The starting design was a 92-residue minibinder that rested its first and fourth helices against the terminase small subunit from unclassified Caldilineaceae.

Target sequence: MTETASPKPWEQQPDEPPEWYDRFHIYLNLGPSRSLTAAYRAWADSKGNPSKTASNRYNKWNWVERALAYDQATREEKAAFEAAREAEARERRLRRLEKIIEDSAAALDTADLKNLSPQEARALLPSLRLLFSSAVELQRRELQSAPASGHVPAASGWPELDPEIEKILDMYADEEIADSE

Starting binder: MSEEIKDAFNDFFQMLDYKGLDKDPEIRKKVKELKRYIKKGDAKKSAETAVEIIKLLKEKGADSKVIQLLEVQLYPMMKKNPEMARVLEENQ

Predicted starting complex, target first:
């Protein structure tokens, strides 16, 4: 394997004094909001403006261009790291949505619908139906957006409510407010 | 105005000085105006004056690579302030 002879822009350049390379690294490590003024205050322990010497070295050694090249070179690594973090967060959201769907469906299945008063049914069932359908829709949207590495959307259908329960939910959704006194 | 933005303007002035671009009387006058607006904390006037300086440099035939360095150094920092971001957007 052949090592490149030319240093990267953010590495020490030919004839670059080691002292000023160390100071360039102070500038670089400030991150994208960096400035010569901020770096100078850090290495010179000063509240004032950069010296003429510092300004000359900043320009002579192309600190701005070298920092931009560094930011560009790490962008792919940062993007991959952020994509991995976003994939993990997406996975957590999908698991949470699946739990909500299962729990809301189970609550609808185990509810003693015959024993609910009309007032209780009007207060509870539309909210449970909304929660279920909203979670299913959010899950569907999440699965349709750019899937992360290794995650495979389920090909099977969505959880289904008992048709009799759907009839009951439809009844109360259509009768909203009419006799909720 | 944030300290980060003030530092970006200071770097902008130092690059103008290093390249000799502020030796032009019109640029020098605008630089003095910009320094006053920054001291007053007038974000809108500061952004407008900075954009005007860049425009004048282009009209006067300054090196396009230097102008690009000035813009890359300053504009992203100005965008962090909503008023300055609006000025930049209006002057695209």
């Amino acid at each position: 394997m052949t090592e490149t002879a030319s240093p990267k822009p953010w590495e020490q350049q030919p004839d670059e004094p080691p002292e000023w390379y160390d100071r360039f690294h102070i500038y670089l490590n400030l991150g994208p909001s960096r400035s010569l003024t901020a770096a100078y205050r850090a290495w010179a322990d000063s509240k004032g403006n950069p010296s003429k010497t510092a300004s000359n070295r900043y320009n002579k050694w192309n600190w701005v261009e070298r920092a931009l090249a560094y930011d560009q070179a790490t962008r792919e690594e940062k993007a991959a790291f952020e994509a991995a973090r976003e994939a993990e967060a997406r996975e957590r959201r999908l698991r949470r949505l699946e739990k909500i769907i299962e729990d809301s469906a189970a609550a609808l299945d185990t509810a003693d619908l015959k024993n609910l008063s009309p007032q209780e049914a009007r207060a509870l069932l539309p909210s449970l139906r909304l929660l279920f359908s909203s979670a299913v829709e959010l899950q569907r949207r999440e699965l349709q957006s750019a899937p992360a590495s290794g995650h495979v959307p389920a090909a099977s259908g969505w959880p289904e409510l008992d048709p009799e329960i759907e009839k009951i939910l439809d009844m109360y959704a259509d009768e909203e407010i009419a006799d909720s006194e | 105005m944030s300290e980060e933005i003030k530092d970006a303007f200071n770097d902008f002035f130092q690059m103008l000085d290093y390249k000799g671009l502020d030796k032009d009387p019109e640029i020098r006058k605008k630089v003095k105006e910009l320094k006053r607006y920054i001291k007053k904390g007038d974000a809108k006037k500061s952004a407008e004056t900075a954009v005007e300086i860049i425009k004048l440099l282009k009209e006067k035939g300054a090196d396009s690579k230097v102008i690009q360095l000035l813009e890359v150094q300053l504009y992203p920092m100005m965008k962090k302030n909503p008023e300055m971001a609006r000025v930049l957007e209006e002057n695209q």

Along binder helix 1, Glu3 and Asp7 formed salt bridges with target Arg41, while Asn10 and Asp11 hydrogen-bonded to target Thr37. Farther along, Gln14 reached target Ser55, Asp17 paired with target Lys52, and Tyr18 lay against target Asn56 and Asn59. Helix 4 added nonpolar contacts through Leu69, Val72 and Met77, and hydrogen bonds through Gln73 and Lys80. All structures and binding effects described here were predicted by computer, not measured.

## Mutant 1: D7G

Predicted affinity fell when binder Asp7 became glycine. The aspartate had leaned on target Thr37 and paired with target Arg41, whereas glycine only grazed Thr37. Binder Gln14 and Tyr18 also lost touch with target Pro50 and Asn56, respectively, perhaps because glycine loosened the helix. The starting design remained the parent sequence.

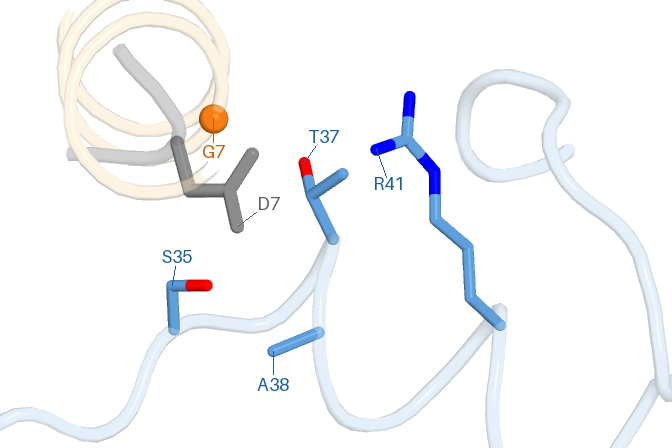
D7G near target Thr37 and Arg41, with the old side chain in gray, the new residue in orange and target residues in blue. Only one of the repeated predictions is pictured each time, with dashes for its possible hydrogen bonds; the text goes by what most predictions agree on, which may be fewer bonds.

## Mutant 2: K80V

Valine in place of Lys80, on binder helix 4, lowered predicted affinity. Lysine had hydrogen-bonded to Ser33 in a target loop. The short, nonpolar valine could not make that bond and found no lasting contact to replace it.

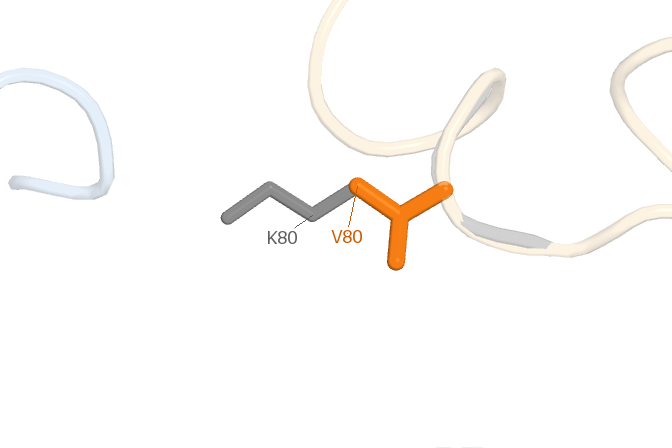
K80V, with the old binder superimposed on the new pose.

## Mutant 3: D11F

With phenylalanine at binder position 11, predicted affinity fell sharply. Asp11 had nestled against target Ser35 and Leu36, hydrogen-bonding to the backbone of Leu36 and Thr37 and to the Thr37 side chain. Those residues begin a target helix, where exposed backbone NH groups typically welcome a carboxylate. An aromatic ring offered no equivalent, and the mutant could not be placed reliably on the target.

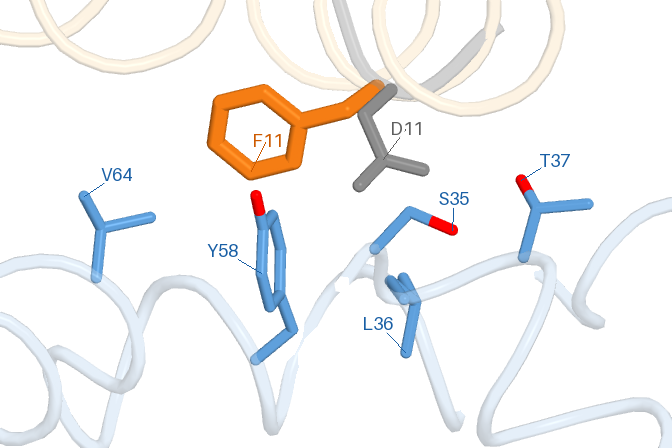
D11F overlaid on the parent's pose, beside target Ser35, Leu36, Thr37 and Tyr58.

## Mutant 4: Q73E

Changing binder Gln73 to glutamate brought a large fall in predicted affinity. The glutamine had hydrogen-bonded to target Tyr58, while the mutant's binding geometry was uncertain. Because the two side chains are nearly the same shape, the added charge or the loss of the amide donor was the likelier cause.

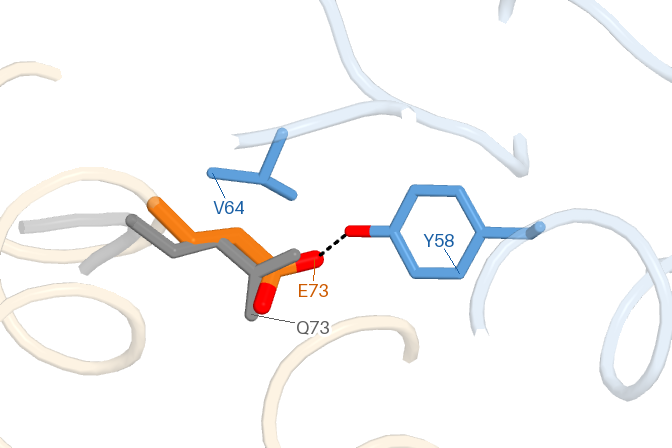
Q73E with target Tyr58 and Val64.

## Mutant 5: D11A

Trimming binder Asp11 to alanine sent predicted affinity steeply down, and no dependable bound arrangement emerged. Alanine was unlikely to crowd anything, so bulk alone could not account for the sensitivity of this position. The missing hydrogen bonds to target Leu36 and Thr37 offered an explanation that covered phenylalanine too.

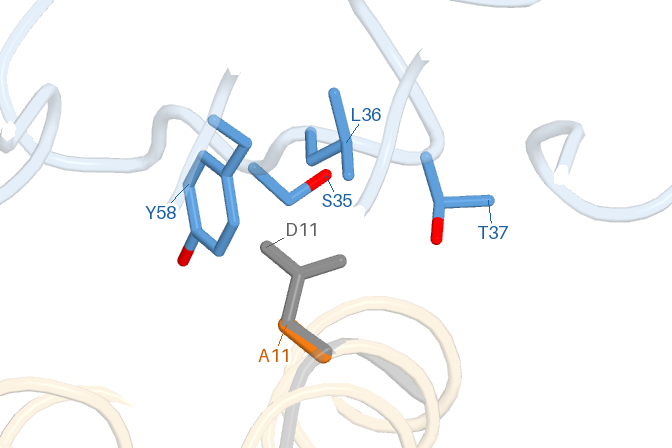
D11A overlaid on the parent's pose, near target Ser35, Leu36 and Thr37.

## Mutant 6: D7A

Alanine at binder position 7 lowered predicted affinity. It kept the contact with target Thr37, but target Arg41 lost its salt bridges to both this position and binder Glu3. A new pairing between binder Lys65 and target Glu65 did not compensate. Since alanine suits helices well, the result suggested that Asp7 mattered for its charge.

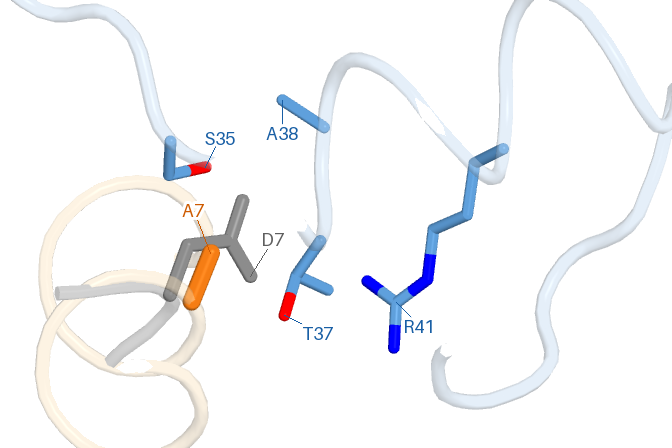
D7A with target Thr37, Ala38 and Arg41.

## Mutant 7: Y18H

Predicted affinity fell after histidine replaced binder Tyr18. The smaller ring still lay against target Asn56 and Asn59, as tyrosine had, so the contacts did not explain the decline.

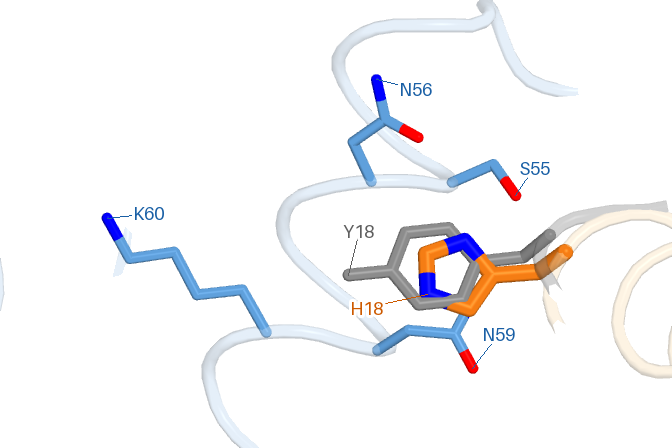
Y18H beside target Ser55, Asn56, Asn59 and Lys60.

## Mutant 8: Q14M

Predicted affinity rose when methionine replaced Gln14 on binder helix 1. Glutamine had touched target Pro50 and hydrogen-bonded to target Ser55. Methionine gave up that bond, stayed against Pro50 and reached target Leu36 as well. A flexible, nonpolar side chain apparently suited this leucine and proline surface better than an amide did. Q14M became part of the parent sequence.

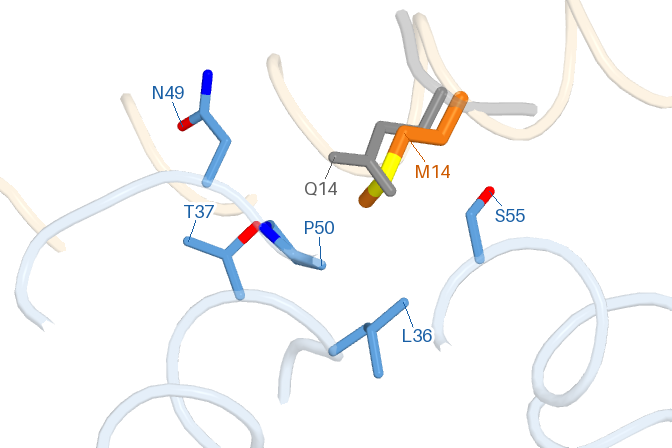
Q14M among target Leu36, Pro50 and Ser55.

## Mutant 9: M14E

Exchanging the binder's new Met14 for glutamate made predicted affinity fall. Glutamate sat against target Ser55 and hydrogen-bonded to it, but let go of target Leu36 and Pro50. The binder also shifted, bringing its Asp11 against target Tyr58. Nonpolar contact again seemed worth more here than a bond to the serine, and Met14 stayed.

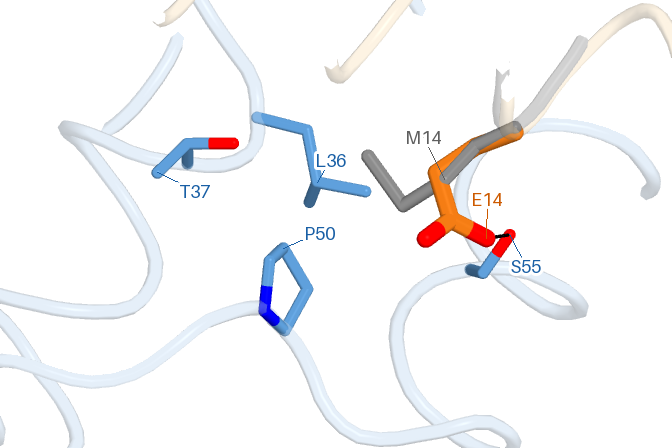
M14E with target Leu36, Thr37, Pro50 and Ser55.

## Mutant 10: Q73M

Methionine at binder position 73 caused a steep fall in predicted affinity. It removed the amide that had bonded to target Tyr58, and the modelled complex was too uncertain to interpret. With both a charged and a nonpolar replacement faring badly, this site appeared to prefer a neutral, polar side chain.

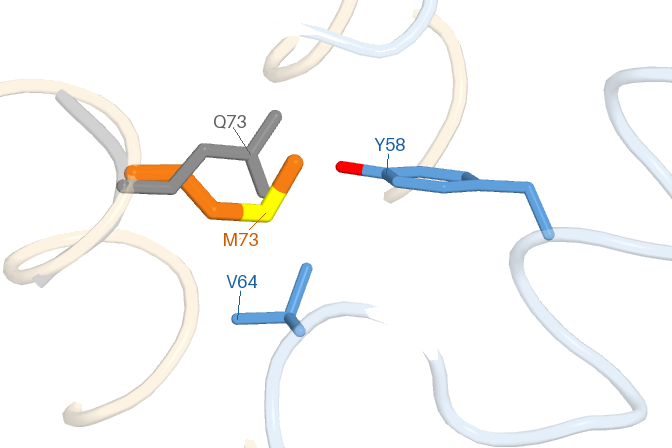
Q73M overlaid on the parent's pose, near target Tyr58 and Val64.

## Mutant 11: Y18F

When binder Tyr18 became phenylalanine, predicted affinity fell sharply. Only a hydroxyl was removed, yet the ring lost contact with target Asn56 while staying against target Asn59. Histidine had kept both and cost less, albeit in an earlier parent sequence. A polar group on the ring may therefore help it settle against these asparagines.

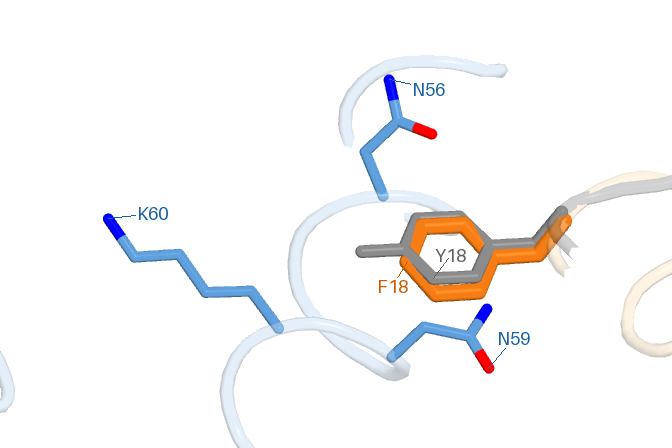
Y18F beside target Asn56, Asn59 and Lys60.

## Mutant 12: D11Q

Glutamine in place of binder Asp11 drove predicted affinity far below that of the parent sequence, leaving no trustworthy placement on the target. Glutamine can form hydrogen bonds, but it is longer than aspartate and uncharged. The site at target Leu36 and Thr37 probably needed aspartate's short reach, its charge, or both.

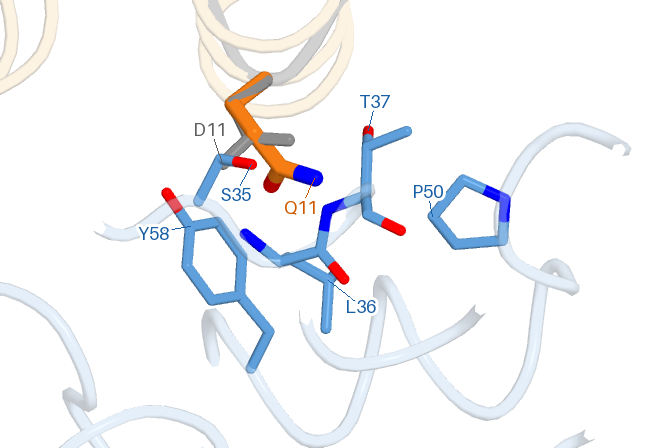
D11Q overlaid on the parent's pose, with target Ser35, Leu36 and Thr37.

## Mutant 13: M77Q

Substituting glutamine for Met77, on binder helix 4, raised predicted affinity. Methionine had rested on target Ser33, whereas glutamine hydrogen-bonded to the backbone of neighboring Pro32. An amide donor plausibly suited the carbonyl offered by this loop.

Changes elsewhere may have contributed too. Binder Asp11 met target Tyr58, binder Met14 met target Ser55, and binder Gln68 bonded to the backbone of target Asp162. M77Q joined Q14M in the parent sequence.

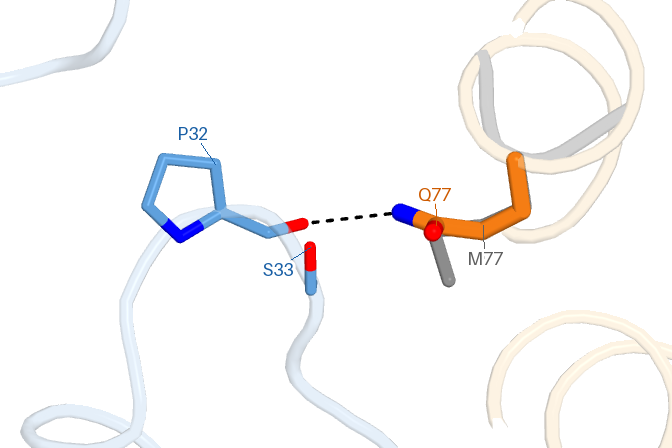
M77Q near target Pro32 and Ser33, with the old binder superimposed on the new pose.

## Mutant 14: M15Q

Predicted affinity held roughly steady when binder Met15 became glutamine. The side chain left target Val64 to lie against target Tyr58 and hydrogen-bond to target Asn59. Binder Asn10 and Gln73 gained bonds to target Asn49 and Tyr58, respectively. In exchange, binder Glu3 and Asp17 lost their salt bridges, and binder Asp11 parted from target Tyr58. The gains and losses seemed to cancel, and the parent sequence kept Met15.

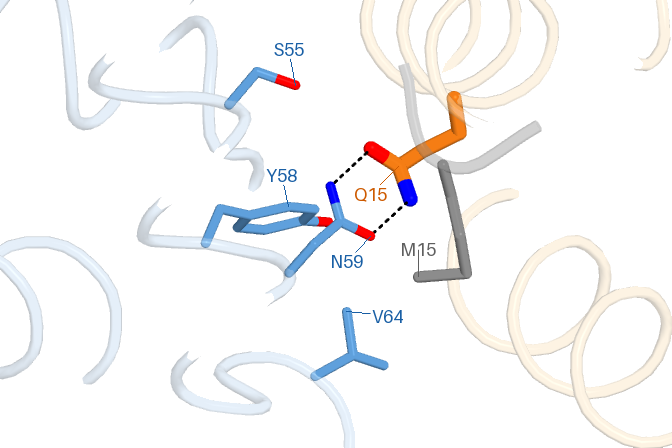
M15Q among target Tyr58, Asn59 and Val64.

## Mutant 15: E3D

Shortening binder Glu3 to aspartate produced a large fall in predicted affinity. The charge was unchanged, but the salt bridge to target Arg41 disappeared, presumably for lack of reach. Binder Gln68 also lost its hold on target Leu161 and Asp162, while target Tyr58 lost contact with binder Asp11 and gained a bond to binder Gln73. M15Q had shed the same salt bridge at no net cost, so the wider changes may have shared the blame. Glu3 was retained.

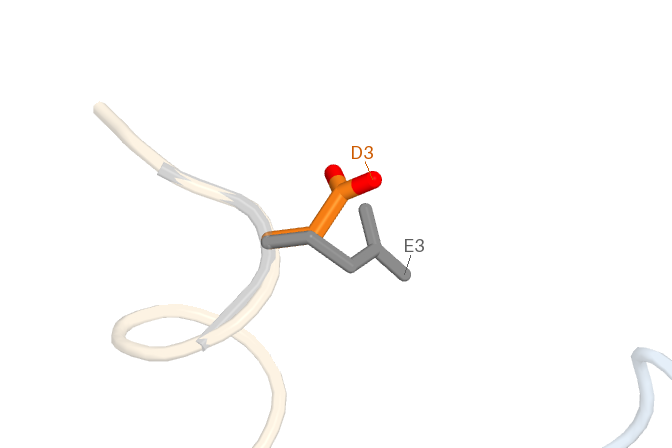
E3D, with the old binder superimposed on the new pose.

## The resulting design

The best design carried Q14M and M77Q. Its predicted affinity was far above that of the starting design, and its interface was modelled with confidence.

Final binder: MSEEIKDAFNDFFMMLDYKGLDKDPEIRKKVKELKRYIKKGDAKKSAETAVEIIKLLKEKGADSKVIQLLEVQLYPQMKKNPEMARVLEENQ

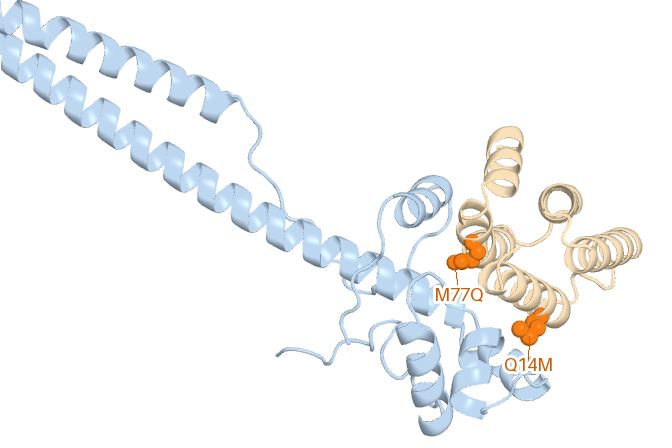
The final complex, with the target in pale blue, the binder in pale orange and the side chains changed by Q14M and M77Q as orange spheres.

## What this target wants

On binder helix 1, the predictions favored aspartate at position 11, bonded to the start of the target helix at Leu36 and Thr37. Aromatic, small and amide replacements were all very costly. They also favored acidic residues facing target Arg41, with glutamate's length at position 3 and aspartate at 7. Position 14 did best with nonpolar methionine against target Leu36 and Pro50, and position 18 with tyrosine against target Asn56 and Asn59.

On binder helix 4, the predictions favored hydrogen-bond donors facing the target loop at Pro32 and Ser33, namely glutamine at 77 and lysine at 80. They strongly preferred glutamine at 73, although in the final model it lay against target Val64 without its earlier bond to Tyr58. Binder Val72, Tyr75 and Pro76 covered a nonpolar patch that included target Ile165 and Leu169, but those positions went untested.

The changes to avoid, by these predictions, were replacing binder Asp11 or Gln73, shortening or removing the acids near target Arg41, stripping the hydroxyl from binder Tyr18, placing an acid at position 14, and putting a short nonpolar side chain at 80.